The starting design is an antibody Fv that sits across a loop and the neighbouring strands of its target, a secretion system C-terminal sorting domain-containing protein from an unclassified Pedobacter (possibly just one domain of it). The structures and binding changes described here are computational predictions, not experimental observations.

Starting design: VH: EVQLLESGGGVVQPGGSLRLSCAASGFTLDDNILNWVRQAPGRGLEWVSAINLIFDVTYYADSVKGRFTISRDNSKNTLYLQMNSLRAEDTAVYYCAKREKLDVDDDWYYAIAYWGQGTLVTVSS VL: DIVMTQSPLSLPVTPGEPASISCRSSQSLTHSNGNSNLDWYLQKPGQSPQLLIYLVSNRASGVPDRFSGSGSGTDFTLKISRVEAEDVGVYYCMQIYQEPYTFGQGTRLEIK

Target: MATANKNLITTQSELGTDGLITERGIKAYPNPLKETLNVSWGSPDKIFLKSLDVYSVGGNRVFSMSYKPDERQATITFQQLPPGTYLLVGRYSDSKTETIKLIKY

Predicted structure:
């Protein structure tokens, strides 16, 4: 009973006035992944994640999606991509980026 | 101006080893994708190996896996191909090649855009 | 491995006439974004290969507009609207969709 309420608020020190995470930090799971990648992120005040892109090991973009300022999560399907190493790149509205190495099996 | 200069080719016995070098100028190796591509005399092109320094990943054609190793030395701005257990079918001109990030409408694409002049490796008894 | 098959393997052309080279892949080269990862190279006599067309239809820097590429999925075509003497060489298609990357066998274009 008590554990359900704690799971709703996992990182309270960094919440903004609207209850959204106000620190950068892209999390992607599971990694390694098989077919589906879950991605979540925080965003500083007046800054938002503009896009997520996925690149193959050869450097070519295999996924791209743009996001609205209030979005904080996404799901990316890798079912149609070969096993291998990929790079997940998040680009913020202030031109800063975050990058995660992904392994698909 | 991007330039790639291969060296280290020569004649070697079957089962022998060679290390090819590719001196790069006009760019630093980091954040780039470098390739070795070979061409047997009178024959077509065959991709051999690549190193992706954005992801820090190496990968190889099946015909050379376990025998060839791609590497680099950033202080010398040089790419290497260590070739062990050489066979007659490894006889070829070896090209060092660099991918370029090319614009495509509202996106980009990496393709091999810069090639060295090649270095000849001959494996014969 | 993805097999790339070119046709014809030898292409004698009268100067000023068009030329067409076919490239077929053993499986689709199309990513989920709709792009097909297929490039074309020209190797002129005694020279290293040079990038001619990338991502099916985009001309590389310095490539004349008489060169064009088209196709999708498994079927791709390189066209030269009016062949010139400097176009002599061996043309290769290459897939960079999936490792190991593979080239077609080459098409030797000659002036007859």
């Amino acid at each position: 009973m008590a554990t359900a309420n704690k799971n709703l608020i996992t990182t309270q020190s960094e919440l903004g006035t609207d209850g959204l995470i106000t620190e950068r930090g892209i999390k992607a799971y599971p990694n390694p992944l098989k077919e589906t990648l879950n991605v979540s992120w925080g965003s500083p005040d007046k800054i938002f994640l503009k896009s997520l892109d996925v690149y193959s090991v050869g450097g070519n973009r295999v996924f791209s999606m743009s996001y609205k300022p209030d979005e904080r999560q996404a799901t990316i399907t890798f079912q149609q991509l070969p096993p291998g190493t990929y790079l997940l790149v998040g680009r913020y509205s202030d031109s800063k980026t975050e990058t995660i190495k992904l392994i698909k099996y | 101006e991007v330039q790639l200069l291969e060296s280290g080719g020569g004649v070697v016995q079957p089962g022998g080893s060679l290390r090819l070098s590719c001196a790069a100028s006009g760019f630093t190796l980091d954040d780039n994708i470098l390739n070795w591509v070979r061409q047997a005399p009178g024959r077509g092109l065959e991709w051999v190996s690549a190193i992706n320094l954005i992801f820090d990943v190496t990968y190889y054609a099946d015909s050379v896996k376990g025998r060839f190793t791609i590497s680099r030395d950033n202080s010398k701005n040089t790419l290497y191909l260590q070739m062990n257990s050489l066979r007659a079918e490894d006889t070829a001109v070896y090209y060092c090649a660099k991918r370029e990030k090319l614009d495509v409408d509202d996106d980009w694409y990496y393709a091999i855009a810069y090639w060295g002049q090649g270095t000849l490796v001959t494996v014969s008894s | 491995d993805i097999v790339m098959t070119q046709s014809p393997l030898s292409l004698p052309v009268t100067p000023g006439e068009p030329a067409s080279i076919s490239c077929r892949s053993s499986q689709s080269l199309t990513h989920s974004n709709g792009n097909s990862n297929l490039d074309w190279y020209l190797q002129k006599p005694g020279q290293s290969p040079q990038l001619l067309i990338y991502l099916v239809s985009n001309r590389a820097s310095g490539v004349p507009d008489r060169f064009s590429g088209s196709g999708s999925g498994t079927d791709f075509t390189l066209k030269i609207s009016r062949v010139e003497a400097e176009d002599v060489g061996v043309y290769y298609c290459m897939q960079i969709y999936q490792e190991p990357y593979t080239f077609g066998q080459g098409t030797r274009l000659e002036i007859k």

Numbering runs sequentially along each chain, not by an antibody scheme. Binder residues are labelled VH or VL, and unlabelled residues are the target's.

The site centres on the loop from Val57 to Arg61. In CDR-H2, VH Asn52, VH Val57 and VH Tyr59 gather around target Val57, while VH Phe55 lies against strand residues Tyr55 and Leu87. CDR-H3 follows the loop, hydrogen bonding to Gly58 and Asn60 and forming a salt bridge from VH Asp107 to Arg61. VL meets Val62 and Pro82.

The first design mutates VH valine 57 to arginine, and against the starting design it loses on predicted affinity. The valine rests against the target's own Val57, a small hydrophobic pairing. The arginine variant cannot be placed with confidence, so its contacts are unknown, but a long, charged side chain is plausibly a poor partner for that surface.

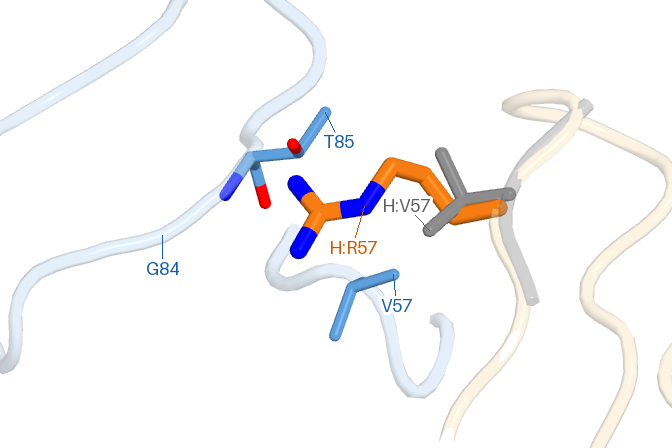
VH valine 57 to arginine, laid onto the earlier pose near target Val57, Gly84 and Thr85, with the old side chain gray, the new one orange and target residues blue. Each close-up shows one of several predicted models, with close polar atoms joined by dashes; the description keeps to bonds found in a majority of the models.

Next come VH arginine 99 to lysine and VL asparagine 37 to phenylalanine. The thing to know about this pair is that it is predicted to strengthen the interaction, making it the running best. The lysine keeps the arginine's hydrogen bond to the Gly58 backbone. The phenylalanine lies against Asn60, which the asparagine only grazed, while VH Trp108 loses contact with Arg61. Better cover over Asn60 could explain the gain, though neither mutation is tested alone.

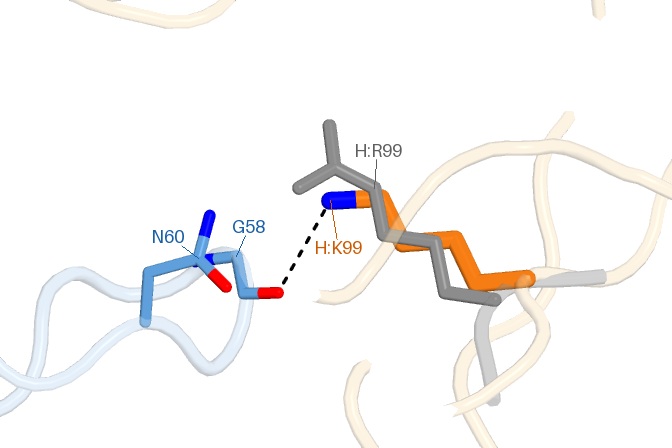
VH arginine 99 to lysine, with target Gly58 and Asn60.

Under VH phenylalanine 55 to leucine with VL serine 32 to threonine, computed affinity goes down. In the running best, the phenylalanine spans Leu87, Val89 and Thr99. Leucine meets Tyr55 and Leu87 but gives up Val89 and Thr99. The threonine trades the serine's hydrogen bond to the Val62 backbone for contact with Gln80. Either loss could matter.

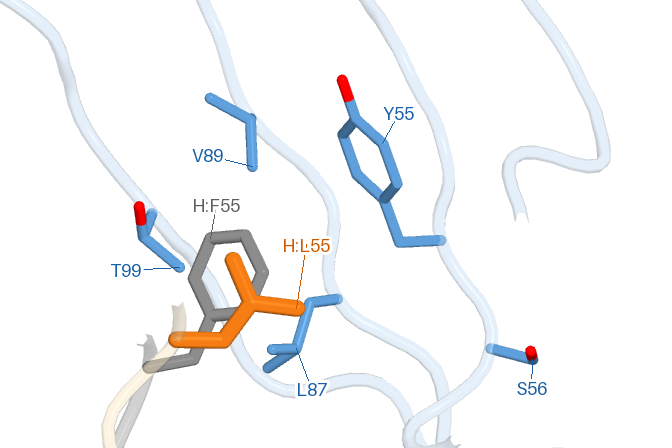
VH phenylalanine 55 to leucine, with target Tyr55, Leu87, Val89 and Thr99.

Against the running best, the VL asparagine 33 to serine variant loses on modelled affinity. The asparagine hydrogen bonds to the Arg61 backbone, and the shorter serine makes no lasting contact. The bonds from VH Trp108 to Gly59 and VL Ser32 to Val62 also disappear. VH Trp108 picks up Arg61 and VL His31 picks up Leu81, but that packing apparently cannot replace the polar network.

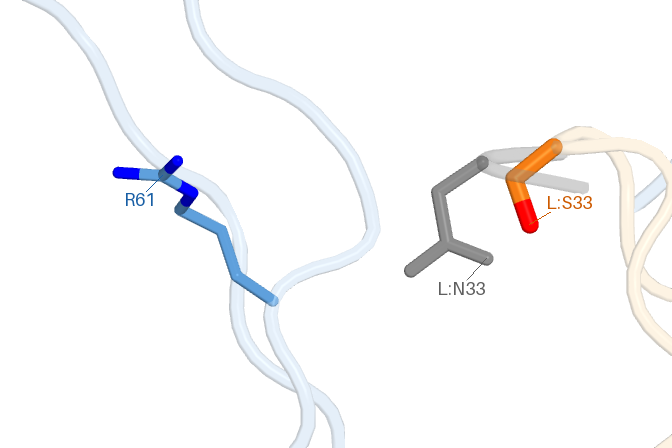
VL asparagine 33 to serine, with target Arg61.

Mutating VH tyrosine 59 to leucine and VL phenylalanine 37 to leucine is predicted to weaken the interaction. VH Leu59 still contacts target Val57, as the tyrosine did, and VL His31 gains Leu81, but VL Leu37 no longer holds Asn60. That fits the idea that a ring is useful over Asn60, although the VH mutation may share the cost.

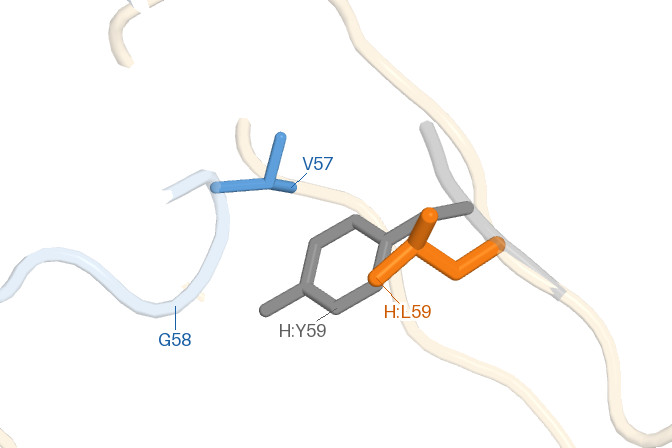
VH tyrosine 59 to leucine, with target Val57 and Gly58.

Under VH lysine 99 to threonine, predicted affinity holds about steady, and the lysine stays. Threonine only brushes Gly58, losing the hydrogen bond. VH Val57 and VH Tyr59 also come off target Val57, and VH Trp108 leaves Tyr55. In exchange, VH Tyr110 settles against Asn60, and VL Glu99 contacts Gly84 and bonds to the Thr85 backbone. The gains and losses seem to cancel.

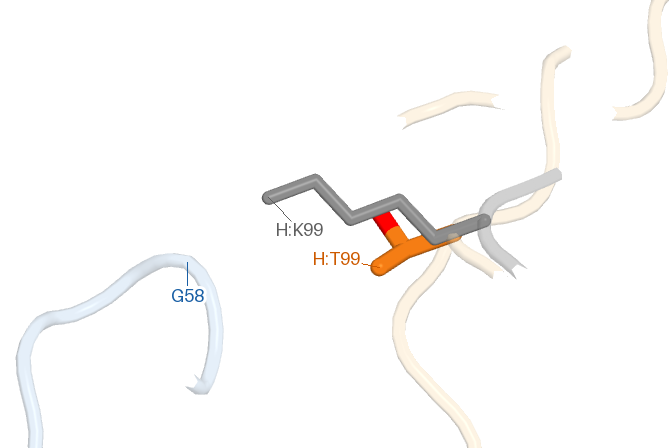
VH lysine 99 to threonine, with target Gly58.

The VH valine 57 to glycine variant falls behind the running best on predicted affinity. With the side chain gone, this position has no stable contact with target Val57. Glycine may also loosen CDR-H2. Taken with the arginine result, this suggests that the valine supplies useful nonpolar surface.

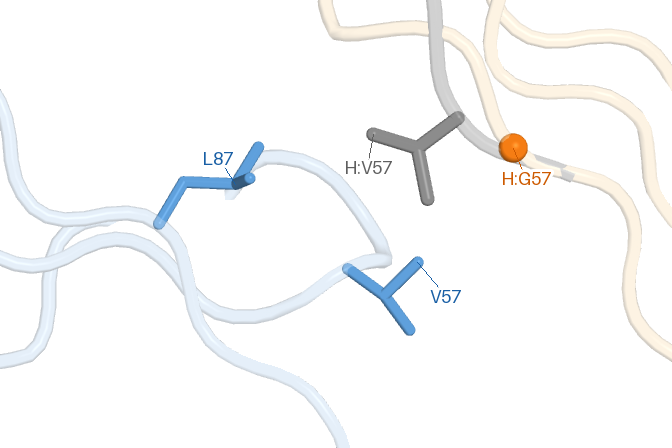
VH valine 57 to glycine, with target Val57 and Leu87.

The thing to know about VH isoleucine 33 to valine is that it weakens the modelled interaction. The isoleucine in CDR-H1 lightly touches Gly58 and Gly59, whereas valine, a carbon shorter, reaches only Gly58. VH Trp108 also loses its hydrogen bond to the Gly59 backbone. Glycines let a partner come very close, so even this small gap may unsettle the fit.

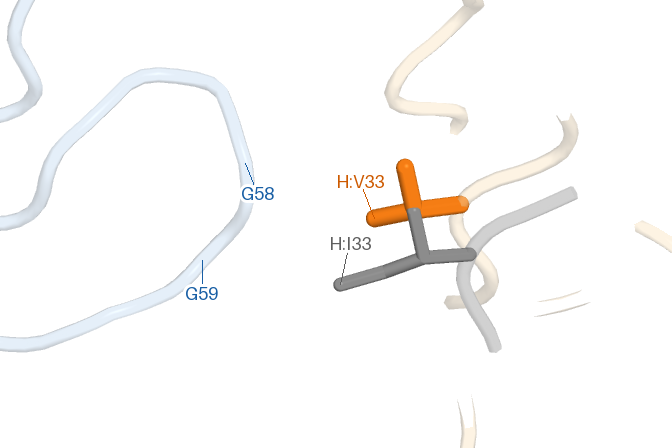
VH isoleucine 33 to valine, with target Gly58 and Gly59.

Under VH phenylalanine 55 to asparagine with VH valine 57 to threonine, expected affinity drops sharply. The original residues cover Leu87, Val89, Thr99 and target Val57. The variant has no reliable pose from which to read new contacts. Both replacements are polar, and burying them against a largely hydrophobic patch would probably cost them water contacts for little return.

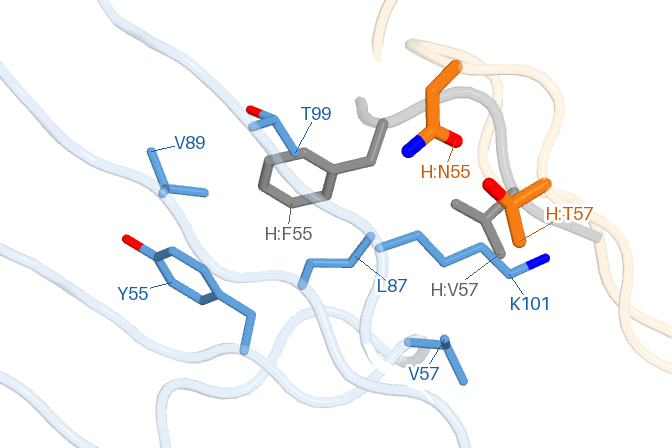
VH phenylalanine 55 to asparagine and VH valine 57 to threonine, laid onto the earlier pose near target Tyr55, Val57, Leu87 and Val89.

On its own, VL serine 32 to threonine roughly ties with the running best on predicted affinity and is not carried forward. Here the threonine keeps the hydrogen bond to the Val62 backbone and adds contact with Gln80 and Leu81, to no clear benefit. This points to VH phenylalanine 55 to leucine as the likelier cause of the loss when the two were combined.

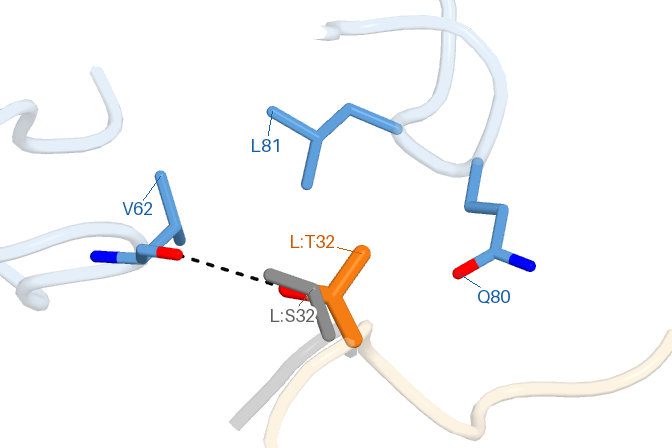
VL serine 32 to threonine, with target Val62, Gln80 and Leu81.

Mutating VH tryptophan 108 to phenylalanine and VH tyrosine 110 to arginine strengthens the predicted interaction, and both join the running best. The tryptophan lay against Tyr55 and bonded to the Gly59 backbone, while the phenylalanine only skims Tyr55, Gly59 and Asn60. The arginine keeps the tyrosine's contact with Gly59 and its main-chain bond to Asn60, and adds its own hydrogen bond to the Gly59 backbone. VL His31 and VL Ser32 also gain Leu81. Arginine is a flexible donor well suited to exposed carbonyls, but the credit belongs to the pair.

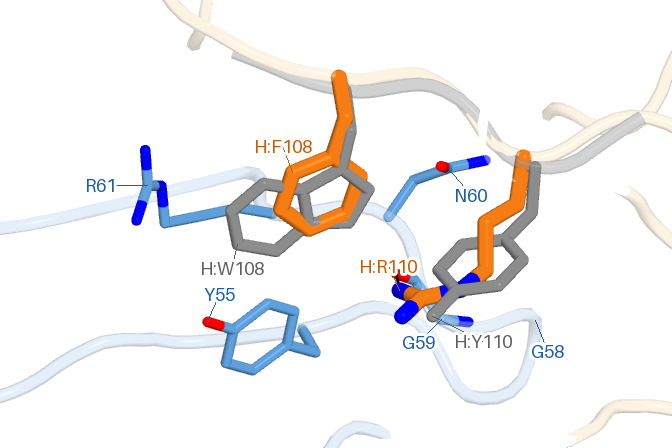
VH tyrosine 110 to arginine and VH tryptophan 108 to phenylalanine, with target Tyr55, Gly59, Asn60 and Arg61.

Under VL tyrosine 97 to tryptophan, computed affinity goes up, giving a new running best. The tyrosine contacts Pro82, and the larger indole covers Leu81 as well. VL His31 gives up those residues and takes over the Val62 backbone bond from VL Ser32. A broad aromatic face suits leucine and proline, so fuller burial of this patch is the likely reason.

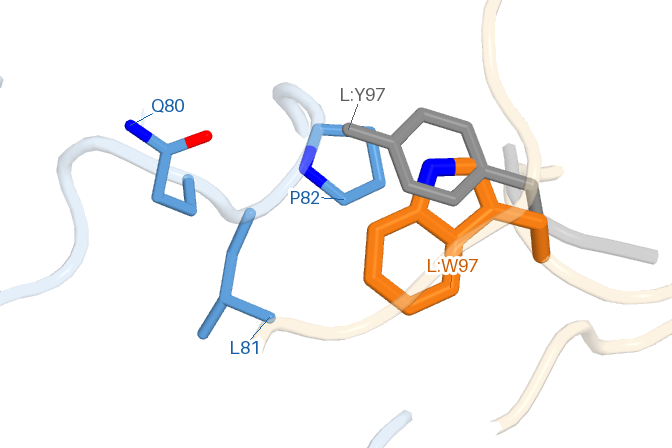
VL tyrosine 97 to tryptophan, with target Gln80, Leu81 and Pro82.

Against the running best, VH tyrosine 59 to serine with VH lysine 101 to tyrosine loses heavily on predicted affinity. Serine drops the tyrosine's contact with target Val57, and neither residue at VH 101 engages the target consistently. The salt bridge from VH Asp107 to Arg61 breaks, although Arg61 gains a main-chain bond from VH Asp106 and contact with VH Phe108. Lost packing and a rearranged CDR-H3 could both contribute.

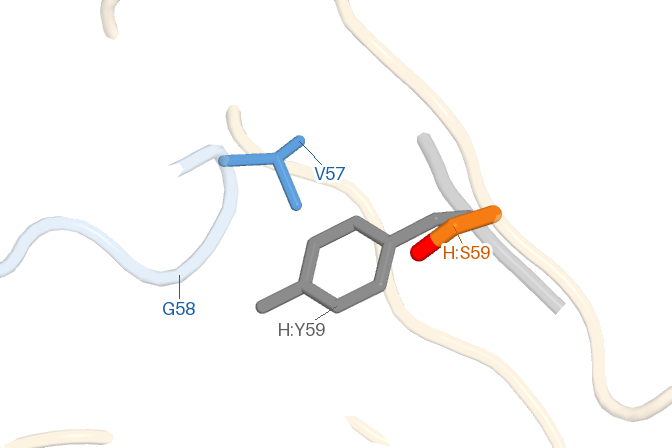
VH tyrosine 59 to serine, with target Val57 and Gly58.

Combining VH aspartate 56 to tryptophan with VH phenylalanine 108 to tyrosine is expected to weaken the interaction. VH 56 has no persistent target contact before or after, and the tyrosine skims Tyr55 and Gly59 much as the phenylalanine did. The pose shifts, but the contacts do not explain the loss.

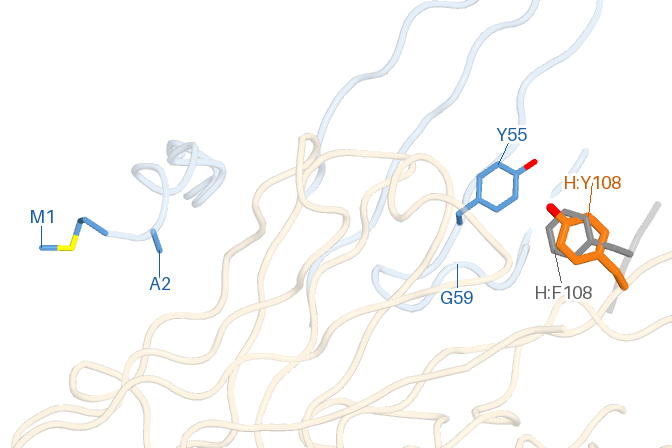
VH phenylalanine 108 to tyrosine, with target Tyr55 and Gly59.

Under VH valine 57 to tyrosine with VL tryptophan 97 to leucine, modelled affinity falls steeply. The tyrosine keeps target Val57 and reaches Thr85 too. The leucine keeps Pro82 but lets go of Leu81, and VL His31 loses its bond to Val62. Uncovering Leu81 is a plausible cause, though the tyrosine may also be too bulky.

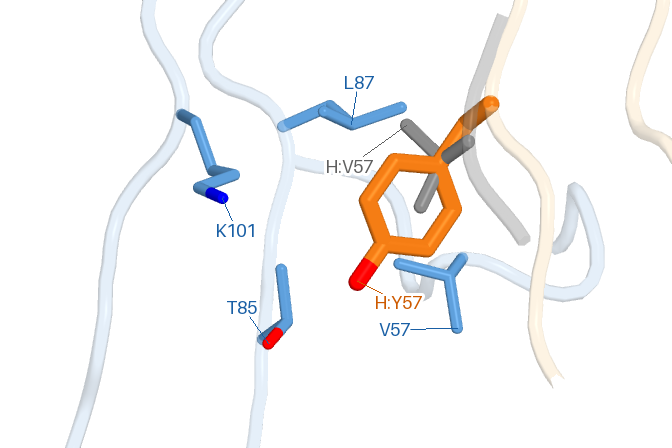
VH valine 57 to tyrosine, with target Val57, Thr85 and Leu87.

The variant with VH leucine 53 to phenylalanine and VH phenylalanine 55 to valine trails the running best by a wide margin in predicted affinity. VH 53 has no settled contact either way. At VH 55, the ring covers Tyr55, Leu87, Val89 and Thr99, whereas valine reaches only Leu87. New contacts from VH Ile33 to Gly58 and VL Phe37 to Val62 do not make up the difference. As with leucine there, being hydrophobic seems insufficient without the ring's breadth.

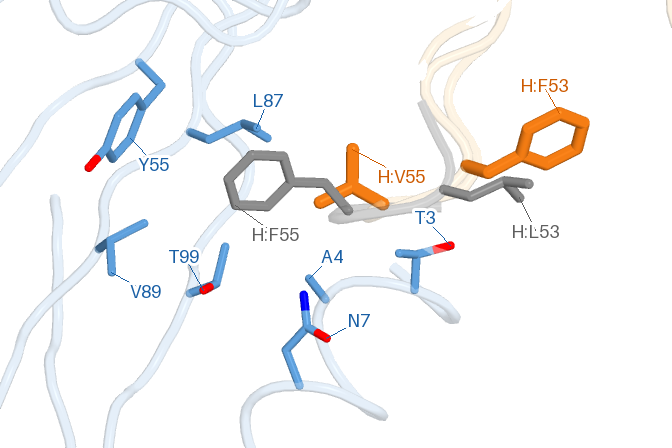
VH phenylalanine 55 to valine and VH leucine 53 to phenylalanine, with target Tyr55, Leu87, Val89 and Thr99.

The best design overall carries VH Lys99, VH Phe108, VH Arg110, VL Phe37 and VL Trp97. It is predicted to bind far better than the start, with a confidently modelled interface.

Final design: VH: EVQLLESGGGVVQPGGSLRLSCAASGFTLDDNILNWVRQAPGRGLEWVSAINLIFDVTYYADSVKGRFTISRDNSKNTLYLQMNSLRAEDTAVYYCAKKEKLDVDDDFYRAIAYWGQGTLVTVSS VL: DIVMTQSPLSLPVTPGEPASISCRSSQSLTHSNGNSFLDWYLQKPGQSPQLLIYLVSNRASGVPDRFSGSGSGTDFTLKISRVEAEDVGVYYCMQIWQEPYTFGQGTRLEIK

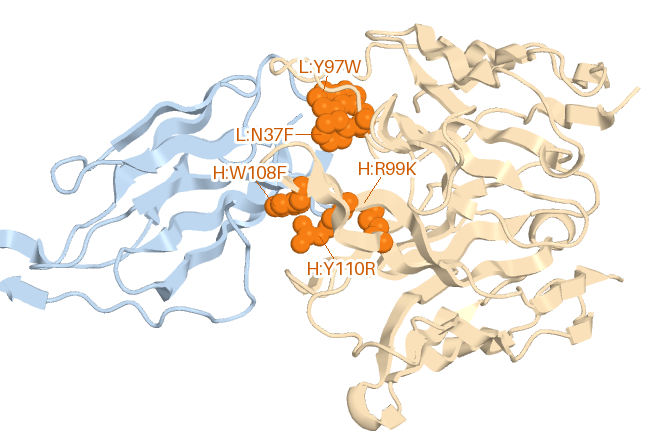
The whole final complex, with the target pale blue, the binder pale orange and side chains that differ from the start as orange spheres.

For this target, the predictions favor hydrogen bonds along the glycine loop with hydrophobic cover on either side. On one side, they favor a broad ring at VH 55 across Tyr55, Leu87, Val89 and Thr99, with a compact valine at VH 57 and tyrosine at VH 59 against target Val57. On the other, they favor tryptophan at VL 97 over Leu81 and Pro82.

Along the loop, the favored arrangement has VH Asn52, VH Lys99 and VH Arg110 bonding to the backbone from Val57 to Gly59, VL Phe37 covering Asn60, and VH Asp107 pairing with Arg61. The arginine's support comes only in combination with VH Phe108. Threonine is tolerated at VH 99 and at VL 32.

The changes to avoid are shortening VH Ile33 or VL Asn33, putting glycine or arginine at VH 57 and, on the evidence of paired mutations, replacing the aromatic rings at VH 55, VH 59, VL 37 or VL 97 with smaller aliphatic or polar side chains.